User: Here is a nanobody design and its target, a self-protective colicin-like immunity protein from Mucilaginibacter.

Target: MKLTDKIHLEKYIELITQFLNKQISAKDFETRFLSERREDKYWMSGLFNKDVGQILDTLFLDIDEFTPDELYAENDLYAINEAELRSRTAFIFTKLEKYI

Starting nanobody: QVQLQESGGGLVQAGGSLRLSCAASGGISSIKLIGWFRQAPGKEREFVAASTWNGRVTYYADSVRGRFTISRDNAKNTVYLEMNSLKPEDTAVYYCAAILNLPGSDNILDWVDFWGQGTQVTVSS

This is the structural model for those sequences.
Amino acid sequence: MKLTDKIHLEKYIELITQFLNKQISAKDFETRFLSERREDKYWMSGLFNKDVGQILDTLFLDIDEFTPDELYAENDLYAINEAELRSRTAFIFTKLEKYI
Amino acid sequence: QVQLQESGGGLVQAGGSLRLSCAASGGISSIKLIGWFRQAPGKEREFVAASTWNGRVTYYADSVRGRFTISRDNAKNTVYLEMNSLKPEDTAVYYCAAILNLPGSDNILDWVDFWGQGTQVTVSS
């Protein structure tokens, strides 16, 4: 993984770790992750290594589909709740660990 | 504007150690990353090590990992590069560098907003 990938990835690793360790809420995780991505010219220019970029894109889509538990409806085929978000984020983190 | 002043370069035998210093002044609250690059004769300037301004995260080039340590003194706004187990291949001018933003470029030289004047490190065999 290029040095520039490693540096730009750090802010997302920090957020993922804080969420998985329950140091921040799912809502804080969603808000801060989406804010960081929105301003990330490196990600938006497609500069991440292809595999890392695909992993991050997958996580972005999972976070974008997240619905807080108080708003979650089980018949909503496209929403995911906090428990599912945590499961998917933990899996994503295992894939990212080999690059950190 | 950020100003960077390097010191601590010199001549050392292979296997020896040196500590470089970089004193930062000016708009230092805007610094996101601060670190070291080096340029050997006839080569392009290359990344050596960097730290977030608060010191929490450090990065190293593979060629120096385990031998060099970047650190900082918060009270003095000074960043250090402790260089151990020096090799003749480490001979270069070492530049302190400040990065204020993380741009959309995969060339880390493009990230540098301010450079120091450079300090020569020469490692004799």

How does the nanobody sit?

Expert: Every structure and outcome here is computed, not measured. Numbering runs sequentially along each chain, with no antibody scheme.

The nanobody mainly covers the target's N-terminal helix. Binder F47, Y59 and I108 lie against target L3, while binder L33, Y59, L102 and W111 surround target I7. W111 also reaches target T4 and H8, and the backbone of binder P103 hydrogen-bonds to H8. Binder V57 rests on target E10, R56 forms a salt bridge with target E14, and D106 forms one with target K2 while touching Y42. Binder R65 sits near the like charge of target K6.

Each design is an edit to the reference, meaning the best design so far, initially this one.

User: Binder V57, in CDR2, rests on target E10. In which direction does V57N push binding?

Expert: Nowhere much; predicted binding stays put. Asparagine keeps the E10 contact, so this spot seems to accept a small polar or nonpolar side chain. The reference keeps V57.

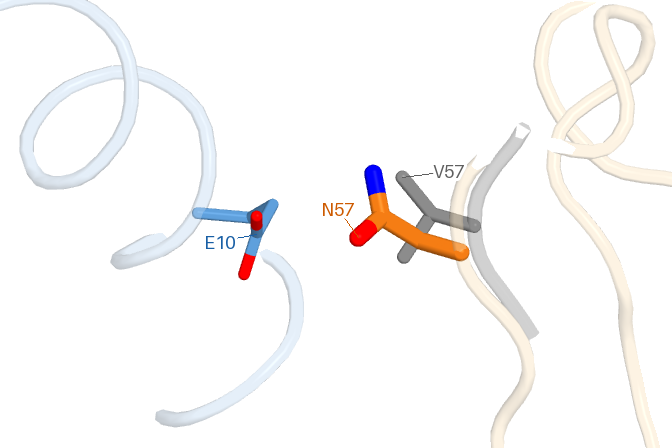
V57N beside target E10, with the old side chain gray, the new one orange and target residues blue. Each close-up shows one of several predicted models, with close polar atoms joined by dashes; a bond that most other predictions lack is treated as absent in the text.

User: Binder N107, in CDR3, has no steady target contact. Does N107L make a weaker binder?

Expert: Not weaker, just about equivalent in the predictions. Leucine grazes target T4, and binder I108 trades target L3 for T4. Little new surface seems to be buried, and N107 stays.

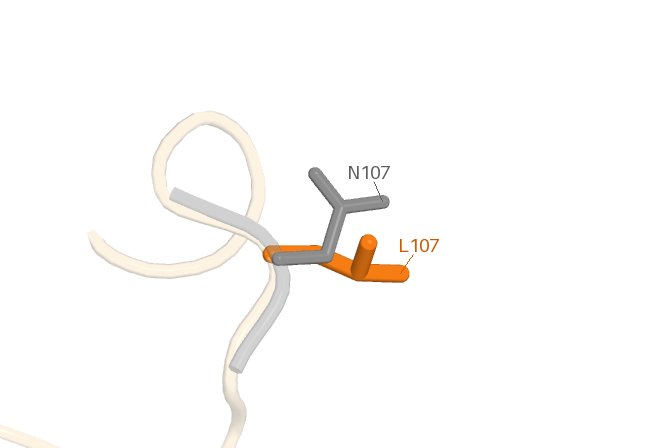
N107L, with no target residue close enough to draw.

User: Binder P103, in CDR3, hydrogen-bonds to target H8 through its backbone. Assess whether P103G is likely to gain or lose affinity.

Expert: It is predicted to gain affinity. Glycine keeps the hydrogen bond, and neighboring L102 now lies against H8 too. Without proline's rigid ring, the loop may settle more closely on the helix. This design becomes the reference.

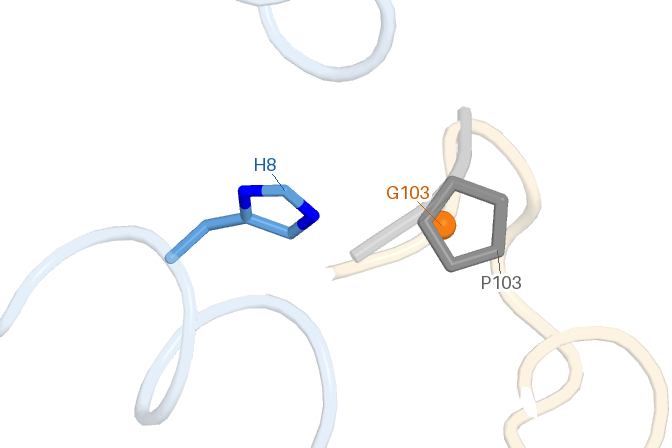
P103G beside target H8.

User: In this reference, binder Y59 in CDR2 touches target L3, K6 and I7. Does Y59W reduce affinity?

Expert: No, predicted affinity seems steady. Tryptophan keeps L3 and I7 and swaps K6 for E10, while binder L33 loses target I7. One broad aromatic face can apparently stand in for another. Y59 stays.

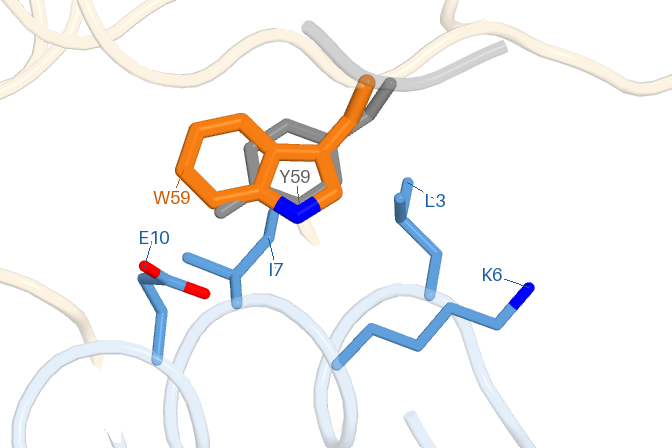
Y59W with target L3, K6, I7 and E10.

User: Binder I108, in CDR3, presses against target L3. How would binding shift with I108M?

Expert: It is predicted to weaken. Methionine touches both L3 and I7, but binder L33 loses its I7 contact. The longer, more flexible chain may fit less snugly than branched isoleucine, so the edit is dropped.

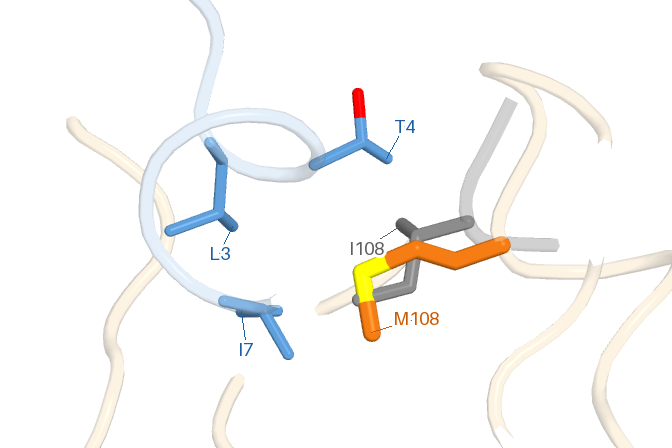
I108M with target L3, T4 and I7.

User: Binder W111, in CDR3, now covers target T4, I7, H8 and Y42. Statement: W111L would impair recognition of the target. True?

Expert: True, recognition is predicted to suffer. Leucine only brushes H8, and probably cannot span the surface that the large, flat ring covers. W111 stays.

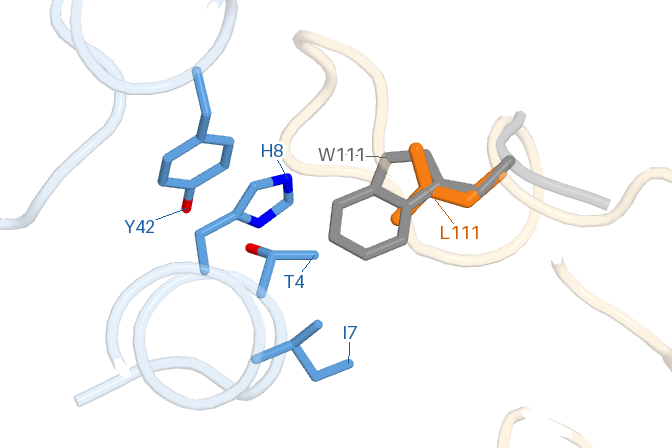
W111L with target T4, I7, H8 and Y42.

User: Binder G104, in CDR3, lightly touches target K41, Y42, S45 and L47. Which way does G104Q push binding?

Expert: Downward, in the predictions. Glutamine lies against K41 and hydrogen-bonds to the backbone of Y42, so the new contacts don't explain the loss. The loop may need glycine's freedom to bend here, and the reference keeps it.

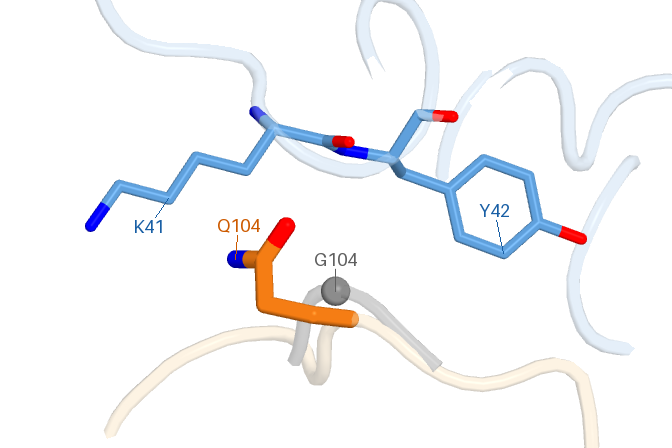
G104Q with target K41 and Y42.

User: Binder S105, in CDR3, skims target T4, Y42 and L47. I wonder whether S105N makes a weaker binder.

Expert: Not weaker; it is modelled as roughly equivalent. Asparagine skims the same residues, suggesting that either small polar side chain serves at this loose edge. S105 stays.

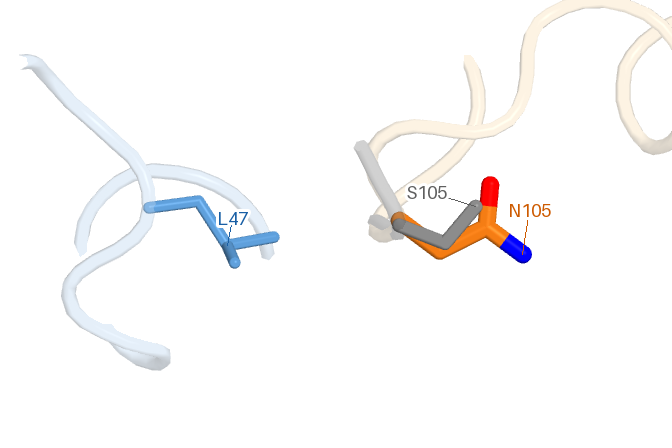
S105N near target L47.

User: Back to binder I108, which sits on target L3. Is I108S likely to gain or lose affinity?

Expert: It is predicted to lose a great deal. No reliable bound arrangement emerges, so there are no new contacts to read. Small, polar serine probably leaves a gap in the hydrophobic cluster around L3. The edit is dropped.

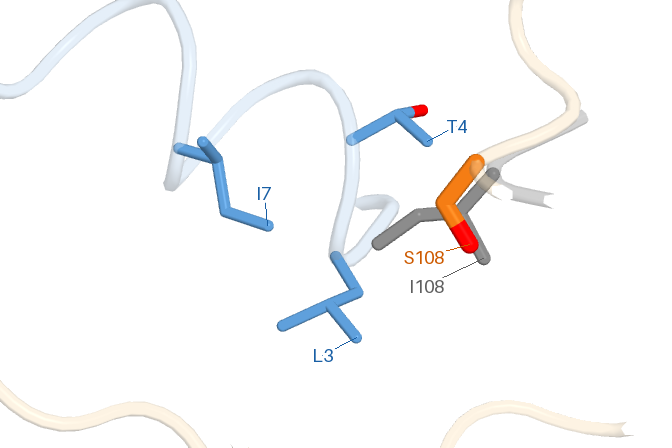
I108S with target L3, T4 and I7.

User: Binder L102, in CDR3, lies against target I7 and H8. Does L102V reduce affinity?

Expert: Yes, predicted affinity decreases. Valine still touches both, but binder D106 no longer nestles against target K2. The shorter side chain may fill the space less well and shift the loop. L102 stays.

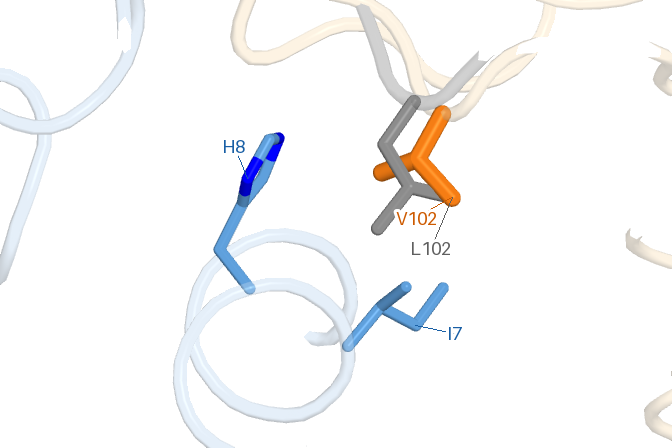
L102V with target I7 and H8.

User: Binder G103 makes the backbone hydrogen bond to target H8. What would G103S do to binding?

Expert: It would likely weaken it, according to the predictions. The hydrogen bond survives, so the contacts offer no explanation. Since glycine does better than both proline and serine, the loop may prefer a shape easiest to reach without a side chain. G103 stays.

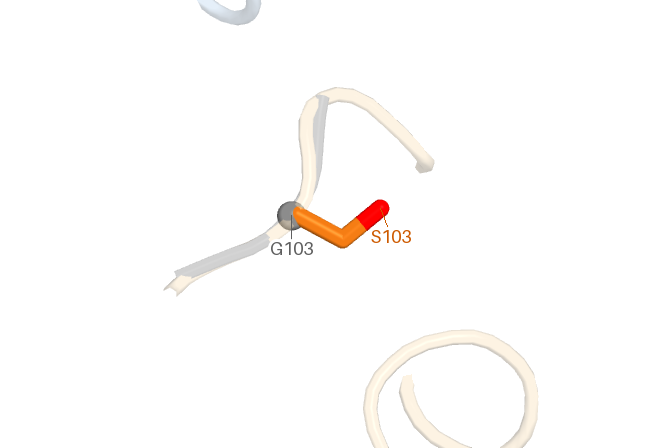
G103S, with no target residue close enough to draw.

User: Take binder W111 again, on target T4, I7, H8 and Y42. Statement: W111Y would impair recognition. True?

Expert: Not true; predicted recognition stays about steady. Tyrosine loses I7 and Y42 but keeps T4 and H8, adding a hydrogen bond to H8. An aromatic ring with a polar group seems to manage what leucine cannot. The reference keeps W111.

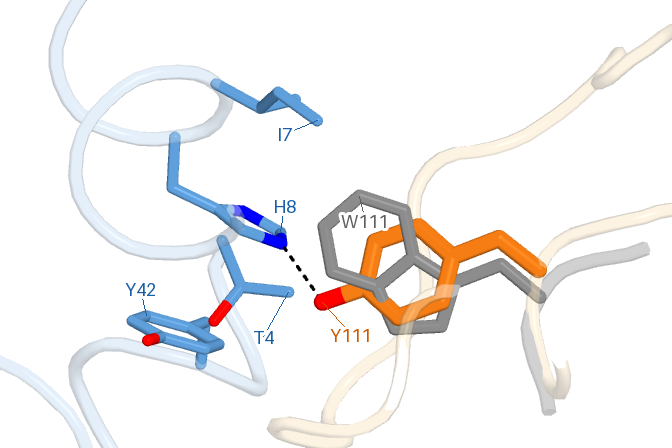
W111Y with target T4, I7, H8 and Y42.

User: Binder Y59 spans target L3, K6 and I7. In which direction does Y59Q push binding?

Expert: Sharply downward, as predicted. Glutamine keeps L3 and K6 but loses I7. Binder R65 is no longer close to target K6, yet any relief from repulsion falls short. A flexible amide probably cannot replace the ring's broad cover, and the edit is dropped.

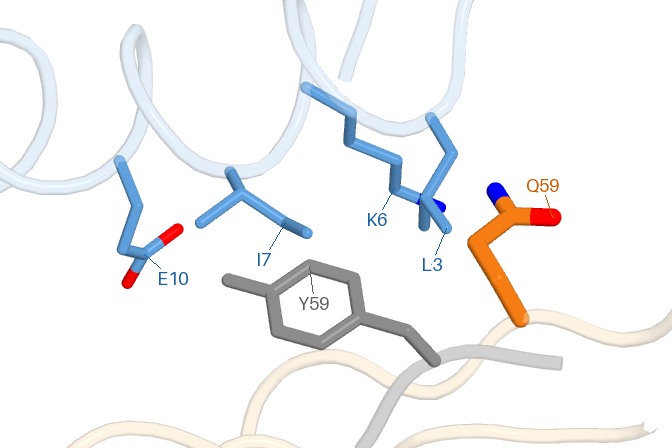
Y59Q with target L3, K6, I7 and E10.

User: At that same tyrosine, over target L3, K6 and I7, does Y59L make a weaker binder?

Expert: Yes, a far weaker one in the predictions, with no dependable placement on the target. As tryptophan is tolerated while glutamine and leucine are not, the position seems to need an aromatic face beyond mere hydrophobicity. Y59 stays.

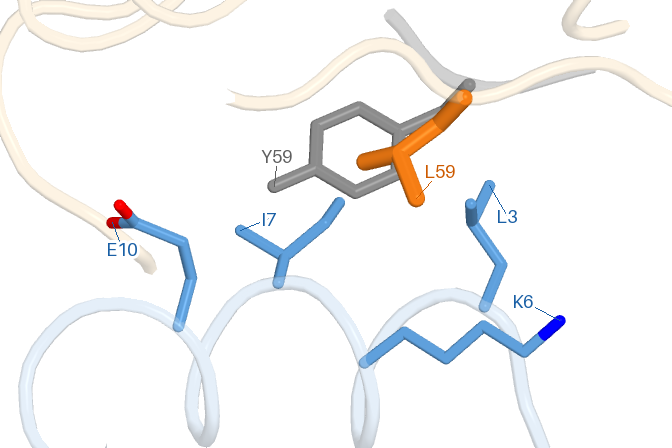
Y59L with target L3, K6, I7 and E10.

User: Binder L102 rests on target I7 and H8. Assess whether L102T is likely to gain or lose affinity.

Expert: It is expected to lose affinity. Threonine gives up the snug contact with both and makes a backbone hydrogen bond to H8, while binder D106 picks up target Y42. These gains apparently don't repay the lost hydrophobic bulk, so L102 stays.

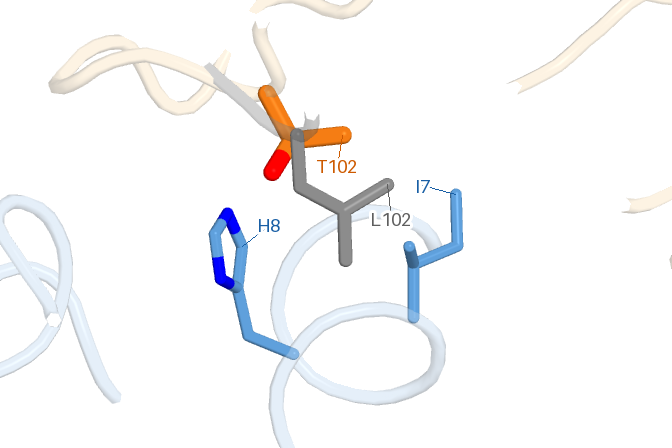
L102T with target I7 and H8.

User: Does L102A, replacing that same leucine on target I7 and H8, reduce affinity?

Expert: Yes, modelled affinity falls. Alanine hardly reaches either residue, which fits the idea that shorter side chains underfill this space. The edit is dropped.

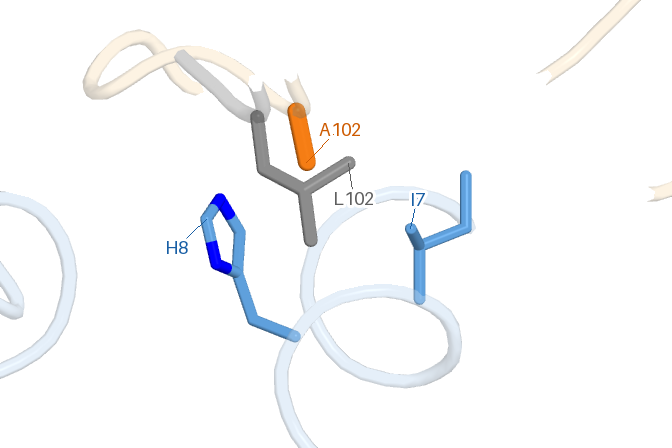
L102A with target I7 and H8.

User: Binder K32, in CDR1, makes no lasting contact with the target. How would binding shift with K32D?

Expert: It is predicted to strengthen. Aspartate makes no lasting contact either, so contacts don't account for the gain. Reversing the charge might act at a distance or alter how the binder's loops sit, but that is conjecture. This design becomes the reference, carrying both P103G and K32D.

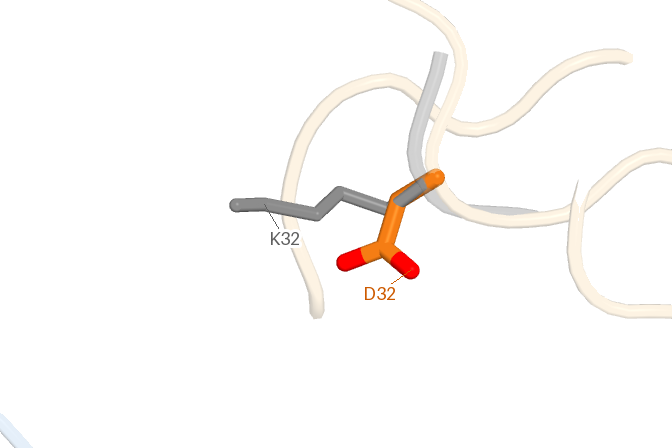
K32D, with no target residue close enough to draw.

User: Binder L102 still touches target I7 and H8. Statement: L102F would impair recognition. True?

Expert: True, and severely so in the predictions, which yield no trustworthy bound structure. The rigid ring may be too bulky. With smaller residues also faring worse, leucine looks like a close match in size and shape, and it stays.

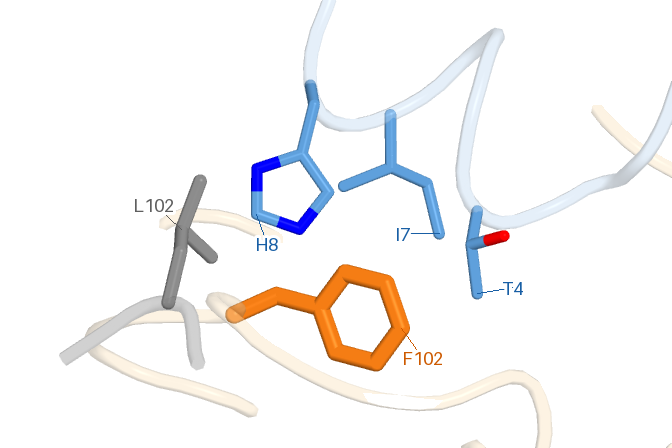
L102F with target T4, I7 and H8.

User: Binder D106, in CDR3, lies against target K2 and forms a salt bridge with it. Which way does D106E push binding?

Expert: Neither way; predicted binding holds about level. Glutamate keeps both interactions with K2 and also touches target L47. Either acid seems able to reach the flexible lysine, and D106 stays.

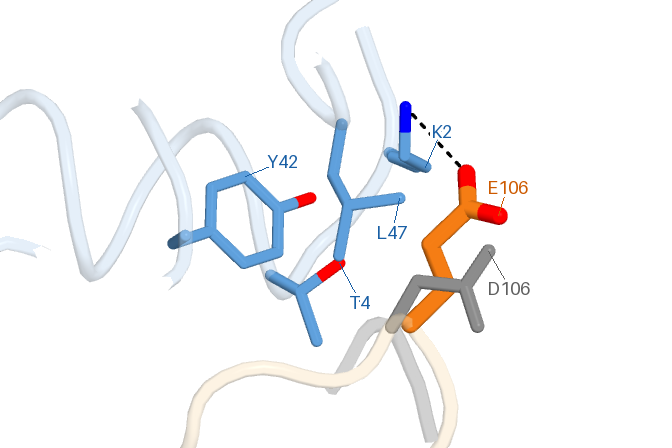
D106E with target K2, T4, Y42 and L47.

User: Which design comes out best overall?

Expert: The one with P103G and K32D. Its predicted binding is far better than the starting design's, though confidence in the modelled interface is only moderate.

Final nanobody: QVQLQESGGGLVQAGGSLRLSCAASGGISSIDLIGWFRQAPGKEREFVAASTWNGRVTYYADSVRGRFTISRDNAKNTVYLEMNSLKPEDTAVYYCAAILNLGGSDNILDWVDFWGQGTQVTVSS

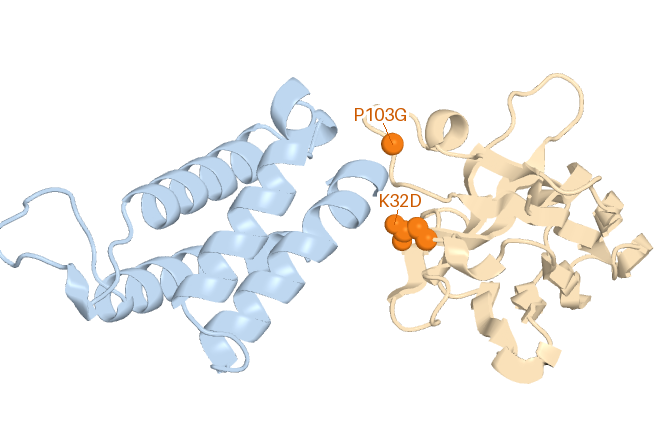
The whole final complex, with the target pale blue, the binder pale orange and the changed positions, K32D and P103G, as orange spheres.

User: What does this target want from a binder?

Expert: The predictions favor close, well-shaped cover of target L3, T4, I7 and H8. On the binder, that means tyrosine or tryptophan at both 59 and 111, leucine at 102 and isoleucine at 108. They also favor glycine at 103, whose backbone bonds to target H8, glycine at 104, and aspartate over lysine at 32, for reasons the contacts leave open.

Either acid at binder 106 pairs with target K2, and positions 57, 105 and 107 tolerate the edits tried. Binder L33, F47 and R56 contact the target but are never edited, so their importance is untested.

The predictions argue against removing the ring at 59 or 111, shrinking or enlarging L102, putting methionine or serine at 108, and adding side chains at 103 or 104. An extra contact or hydrogen bond appears to be worth little if it costs the fit around the target's helix.